ThiS is a small sulfur-carrier protein of thiamine biosynthesis, and our target was a version from Gammaproteobacteria. The site was a partly hydrophobic stretch of strands, the polar loops and helical turns around it, and the glycine-rich C-terminal tail.

The target sequence was: MKLWFNGEVIEMVDAVSLEQLITYYQLVPHTIAVALNQQIIPRSVWSQQPLNDGDHIDVFQAIAGG

The starting binder, an antibody Fv, was: VH: QVQLVQSGAEVKKPGSSVKVSCKASGGSISDYVISWVRQAPGQGLEWMGWIVDRSGRTNYAQKFQGRVIITADESSNTAYMELNSLKSEDTAVYYCAKLGFLIDPEDPGSIYPILDIWGQGTMVTVSS VL: DIVLTQTPLSLPVSLGDQASISCRSSQSLVDEDGDNNLHWYLQKPGQSPKLLIYKASSRFSGVPDRFSGSGSGTDFTLKISRVEAEDLGVYFCSQGGYRLQATFGAGTKLELK

I'll mark the binder's heavy and light chains as HC and LC, numbering sequentially along each. Every structure and binding effect here came from computation, and none was measured.

At the start, the third HC loop lay against target Ala33, Ile40, Phe60 and the tail. The second HC loop reached target Asn6 and Gln38, while the LC met the region around target Ile40 and Gly65. Each variant was made from the best design so far, the incumbent, and compared with it.

The first variant carried HC Tyr32→Phe, at a tyrosine with no lasting contact with the target. Predicted binding was essentially unchanged, and the starting design stayed. The phenylalanine made no steady contact either, so the missing hydroxyl probably had little to do at the interface.

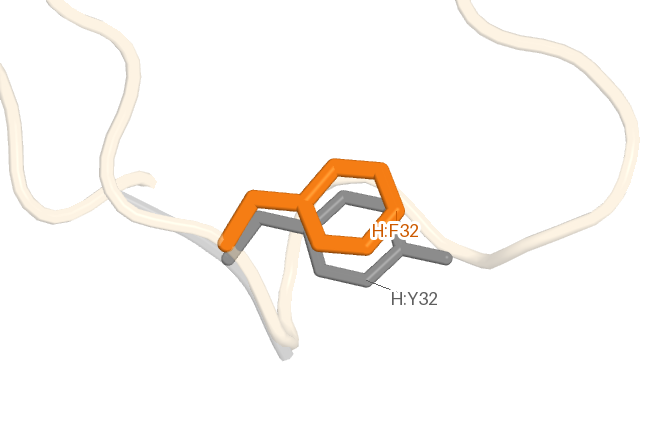
HC Tyr32→Phe, with the old side chain gray and the new one orange; target residues, blue in close-ups, are too distant to be drawn here. Each close-up shows one of several predicted models, with close polar atoms joined by dashes; the text counts only contacts that most of the models share.

Next came HC Val33→Thr with LC Phe60→Val. The valine had rested against target Phe60, and the LC phenylalanine against target Gly65. This variant was predicted to bind far more weakly. It could not be placed reliably on the target, leaving no new contacts to inspect. Added polarity beside an aromatic ring or lost cover over the tail could each have been responsible.

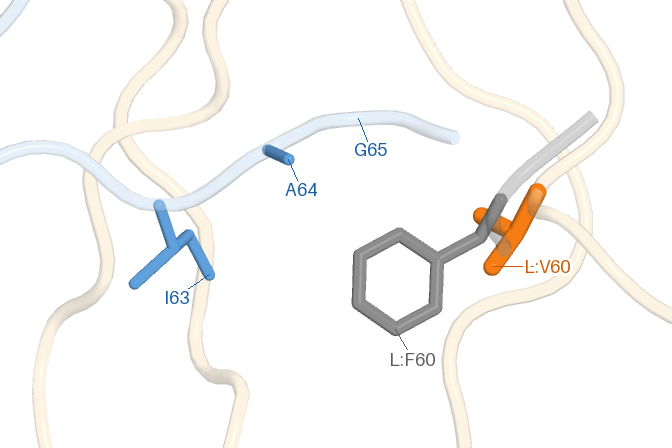
LC Phe60→Val, with target Ile63, Ala64 and Gly65.

HC Gly100→Lys put a long, charged side chain where glycine had just grazed target Ile63. The substitution was computed to be strongly unfavorable. No trustworthy arrangement of the complex emerged. Plausibly, there was little room for lysine, or its charge suited the hydrophobic neighbor poorly.

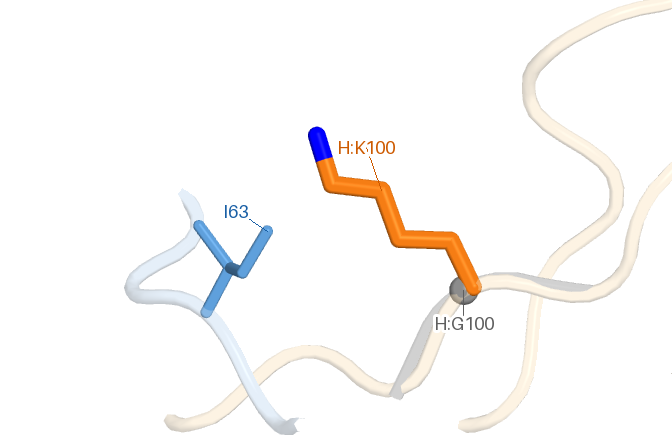
HC Gly100→Lys, with target Ile63.

Two leucines then changed together, HC Leu102→Ile and LC Leu100→Val. They had touched target Ile63 and Ile40, respectively. The prediction put the variant level with the incumbent, which stayed. The isoleucine still met target Ile63, while the shorter valine lost its contact. Elsewhere, LC Phe60 reached target Ile63 and LC Tyr98 reached target Ala35 and Gln38, perhaps making up the difference.

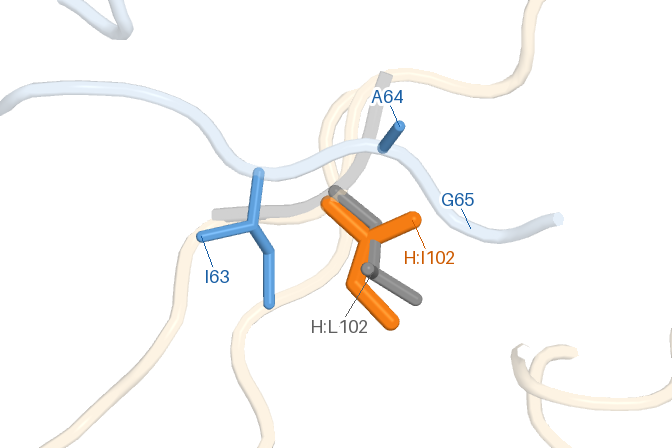
HC Leu102→Ile, with target Ile63, Ala64 and Gly65.

What about HC Arg54→Leu? The arginine had lain against target Asn6 and hydrogen-bonded both to it and to the backbone of target Val59. This variant came out behind in the prediction. Leucine kept the contact with target Asn6, but its side chain cannot form hydrogen bonds, which suggested that the polar interactions mattered here.

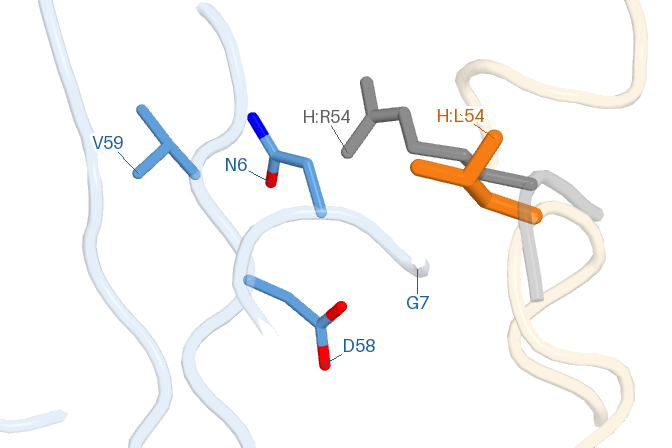
HC Arg54→Leu, with target Asn6, Gly7, Asp58 and Val59.

In the third LC loop, LC Gly96→Ile replaced a glycine that had no regular partner on the target. The variant was predicted to bind more tightly and became the incumbent. The isoleucine had no such partner either, but the backbone of HC Thr58 gained a hydrogen bond to target Gln38, and LC Arg99 settled against target Gln39. The effect was probably indirect, with a bulkier, less flexible residue steadying the neighboring loops.

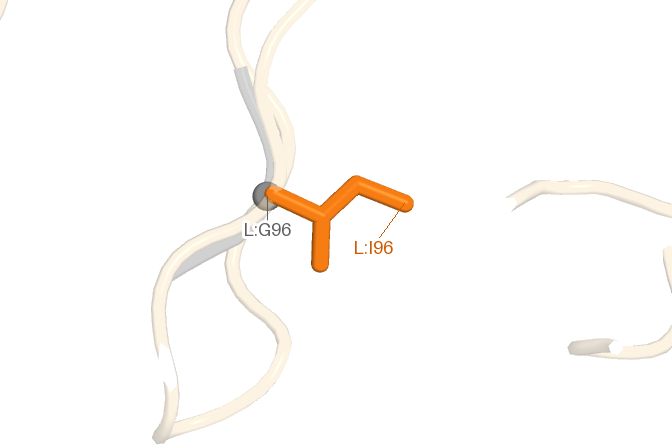
LC Gly96→Ile, with no target residue near enough to be drawn.

On that background, HC Trp50→Ser was paired with LC Tyr98→Phe. The tryptophan had leaned on target Gln38; the tyrosine had touched target Gln39 and Ile40, sharing a backbone hydrogen bond with the latter. The pair was computed to be about neutral and was not kept. Serine lost the contact, phenylalanine retained only the backbone bond, and HC Val52 picked up target Asp58. Apparently the large HC ring was dispensable in this combination.

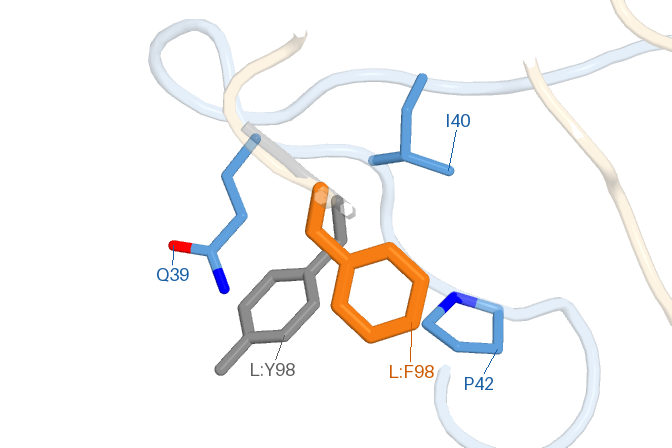
LC Tyr98→Phe, with target Gln39, Ile40 and Pro42.

HC Val33→Trp and HC Gly100→Val enlarged two residues, the first in contact with target Phe60 and the second only brushing target Ile63. The result was expected to be a weaker binder. Yet tryptophan spread across target Ala35, Gln38 and Phe60, valine met target Ile63, and the third HC loop gained further contacts. Against that, HC Thr58 lost its bond to target Gln38, and HC Asp116 left target Ile63. The extra bulk may have shifted the fit, a reminder that more contact need not help.

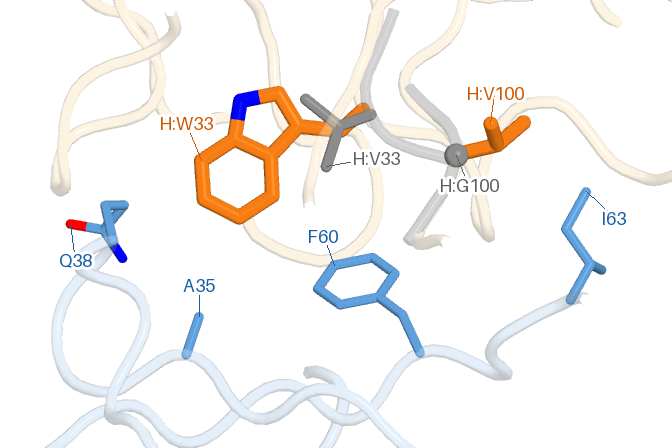
HC Val33→Trp and HC Gly100→Val, with target Ala35, Gln38, Phe60 and Ile63.

HC Ile111→Val trimmed a side chain that, in this incumbent, only skimmed target Ile32, Ala33 and Ala62. The prediction hardly moved, and the incumbent stood. Valine still skimmed the first two, so the lost methyl group seemed to contribute little.

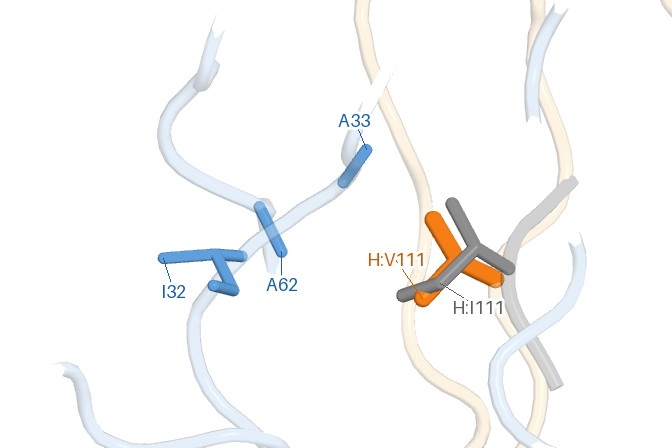
HC Ile111→Val, with target Ile32, Ala33 and Ala62.

In the second HC loop, HC Trp50→Ala and HC Val52→Lys replaced residues that had touched target Gln38 and Phe60, respectively. Together they were computed to be unfavorable. Alanine made no steady contact, and lysine lay against target Gln38 instead of Phe60. HC Arg57 gained a hydrogen bond to target His56, but HC Arg54 lost its bond to target Asn6, and HC Asp53 came near the like charge of target Asp58. Since removing the tryptophan had been tolerated earlier, lysine was the likelier cause, though it was not tested alone.

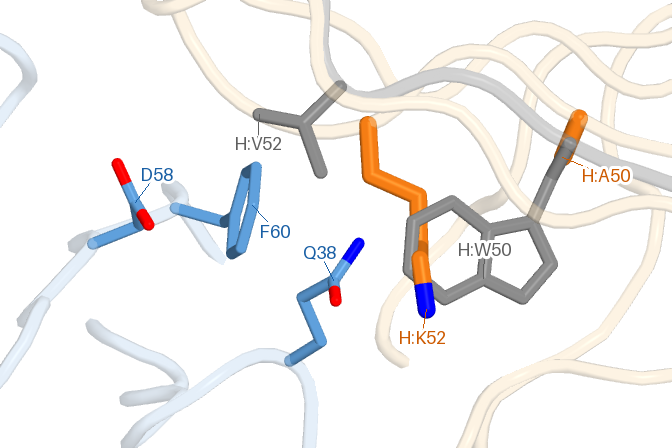
HC Val52→Lys and HC Trp50→Ala, with target Gln38, Asp58 and Phe60.

Another variant combined HC Arg54→Thr with the framework substitution LC Tyr54→Met. In this incumbent the arginine hydrogen-bonded to target Asn6 and formed a salt bridge with target Asp58, while the tyrosine covered target Gly65. The variant came out far behind in the prediction. Threonine only grazed target Asn6, Gly7 and Asp58, methionine had no lasting contact, and LC Phe60 and LC Ser61 also let go of target Gly65. Loosening two separate parts of the interface probably explained the size of the drop.

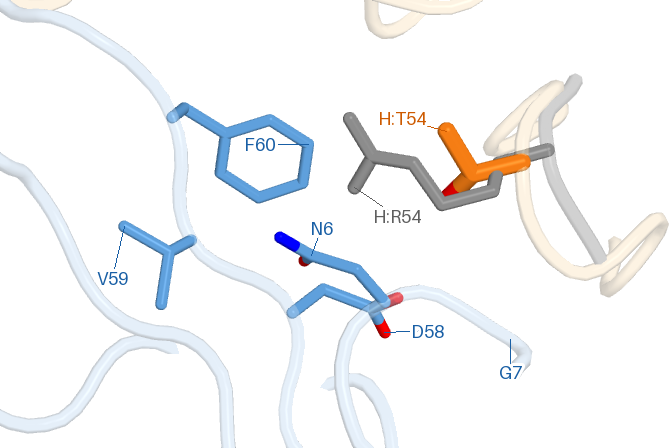
HC Arg54→Thr, with target Asn6, Gly7, Asp58, Val59 and Phe60.

HC Arg54→Ser then came with HC Thr58→Asp. The arginine had engaged target Asn6 and Asp58, and the threonine's backbone had bonded to target Gln38. This design was predicted to bind more weakly. The new aspartate preserved the backbone bond, but serine scarcely reached the arginine's partners. That again pointed to the missing arginine, although the added negative charge could have contributed.

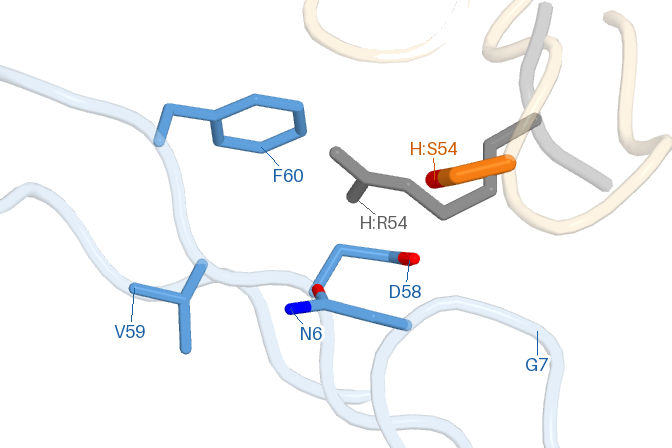
HC Arg54→Ser, with target Asn6, Gly7, Asp58, Val59 and Phe60.

HC Phe101→Leu and LC Tyr98→Asp exchanged two aromatic residues. The phenylalanine had sat among target Ala33, Ile40 and Phe60, its backbone bonded to that of target Ile63. The tyrosine had touched target Gln39 and Ile40, with a backbone bond to the latter. A much weaker binder was expected from this pair. The complex could not be modelled with confidence. Shrinking one hydrophobic side chain and charging another beside target Ile40 was a plausible cause, but their shares could not be separated.

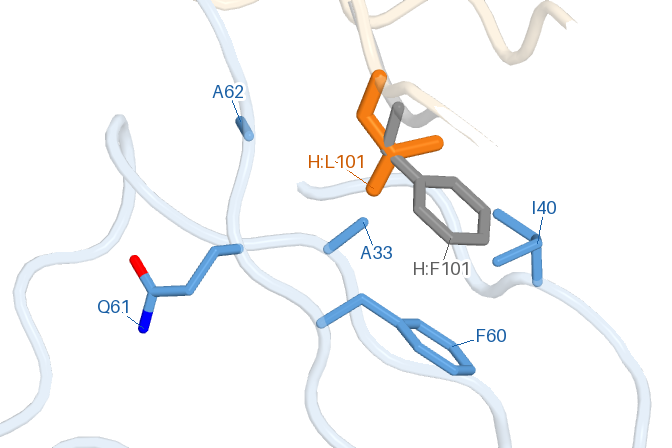
HC Phe101→Leu, with target Ala33, Ile40, Phe60, Gln61 and Ala62.

HC Tyr32→Phe returned, now in an incumbent whose tyrosine lightly brushed target Phe60. Computed binding stayed about the same, and the substitution was not retained. Phenylalanine made no persistent contact, consistent with a position at the margin of the site.

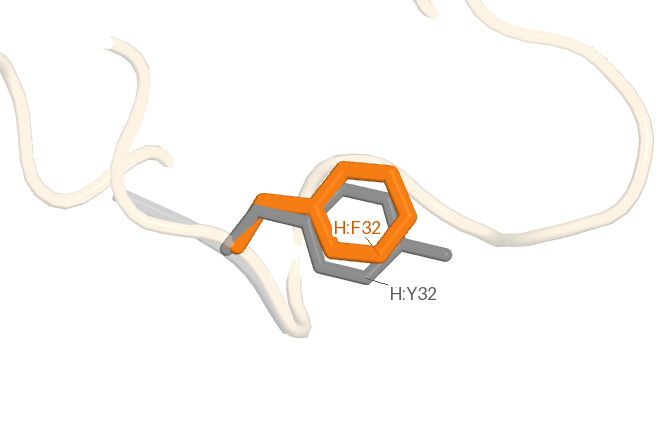
HC Tyr32→Phe, with no target residue close enough to appear.

The same HC Tyr32→Phe was then joined by HC Pro113→Met. The tyrosine had that faint contact with target Phe60, and the proline had no steady contact at all. This variant came out ahead in the prediction, and both substitutions entered the incumbent. Phenylalanine only brushed target Phe60, whereas methionine reached target Ile40; HC Arg57 also gained a hydrogen bond to target His56. Because the phenylalanine alone had just proved neutral in the prediction, the gain probably came from methionine, whose long, flexible side chain suited the hydrophobic isoleucine.

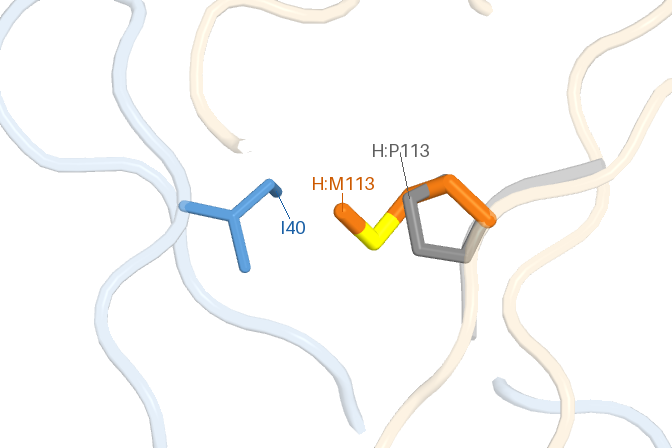
HC Pro113→Met, with target Ile40.

LC Tyr54→Arg changed the framework residue lying over target Gly65. The variant was predicted to bind about as well as the incumbent, which remained. Arginine touched target Gly66 instead. The third HC loop gained some contacts along the tail, while other contacts were lost, including the bond from HC Arg57 to target His56. These exchanges may have roughly cancelled.

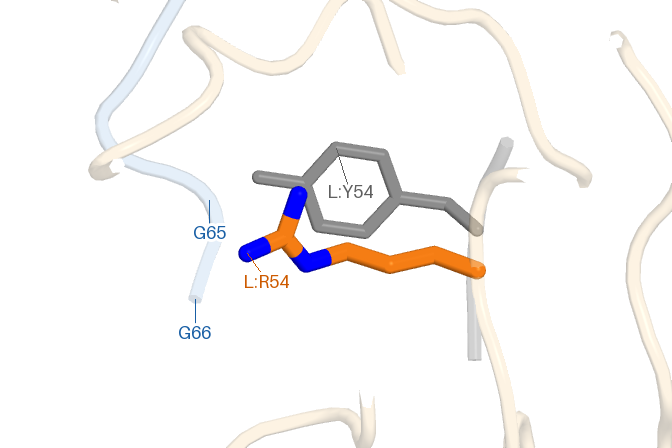
LC Tyr54→Arg, with target Gly65 and Gly66.

HC Val52→Ile and HC Ile111→Val lengthened a residue touching target Phe60 and shortened one touching target Ala33. The combination was computed to be favorable and became the incumbent. Isoleucine stayed against target Phe60, while valine only skimmed target Ala33, Ile40 and Pro42. LC Glu32 gained a hydrogen bond to target Ser44, and HC Thr58 lost its bond to target Gln38. A snugger fit against the target's ring was a reasonable guess, since HC Ile111→Val alone had been neutral, albeit in an earlier incumbent.

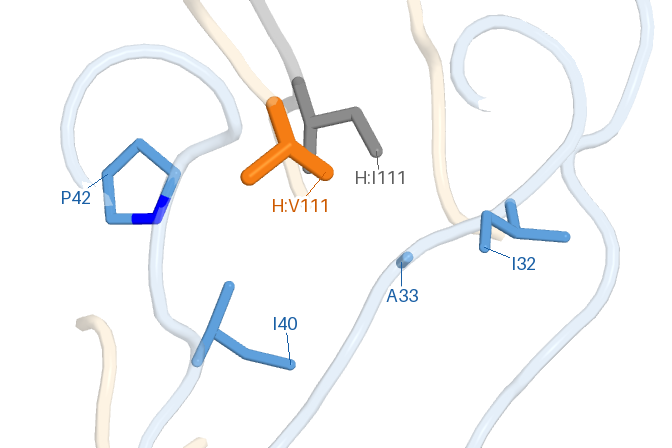
HC Ile111→Val, with target Ile32, Ala33, Ile40 and Pro42.

That variant was the best overall, and it was predicted to bind far more tightly than the start, with a confidently modelled interface. It carried HC Tyr32→Phe, HC Val52→Ile, HC Ile111→Val, HC Pro113→Met and LC Gly96→Ile.

Its sequence was: VH: QVQLVQSGAEVKKPGSSVKVSCKASGGSISDFVISWVRQAPGQGLEWMGWIIDRSGRTNYAQKFQGRVIITADESSNTAYMELNSLKSEDTAVYYCAKLGFLIDPEDPGSVYMILDIWGQGTMVTVSS VL: DIVLTQTPLSLPVSLGDQASISCRSSQSLVDEDGDNNLHWYLQKPGQSPKLLIYKASSRFSGVPDRFSGSGSGTDFTLKISRVEAEDLGVYFCSQIGYRLQATFGAGTKLELK

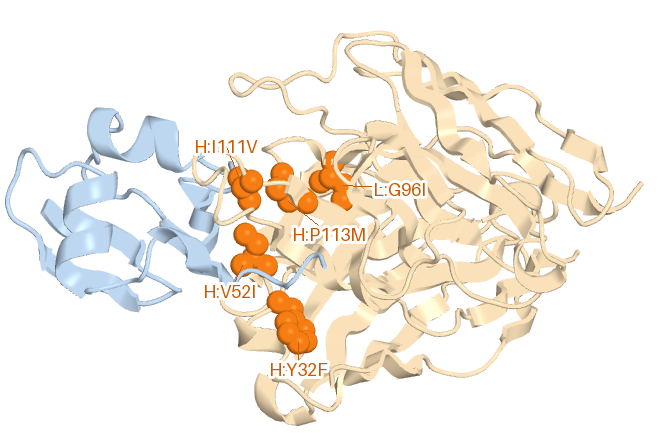
The whole final complex, with the target pale blue, the binder pale orange and the side chains that differ from the start as orange spheres.

So what did this target want? The predictions favored well-fitted hydrophobic side chains over target Ala33, Ile40 and Phe60: an aromatic HC Phe101 in the middle, aliphatic HC Val33 and HC Ile52 against target Phe60, and HC Met113 reaching target Ile40. Beside them, LC Tyr98 held a backbone bond to target Ile40 that phenylalanine could also supply. Much of this evidence came from paired substitutions, so those individual preferences remained inferences.

At the polar edge, the predictions favored HC Arg54, long enough to hydrogen-bond to target Asn6; every variant that replaced it fell behind. Along the tail, they favored keeping the backbone bonds from HC Phe101 to target Ile63 and from LC Ser61 to target Gly65, with an aliphatic residue at HC 102 and cover from LC Phe60 and a tyrosine or arginine at LC 54. Away from direct contact, isoleucine was preferred to glycine at LC 96. What they argued against was charge beside the hydrophobic patch, extra bulk at HC Val33 and HC Gly100 together, and substitutions that released the target's tail.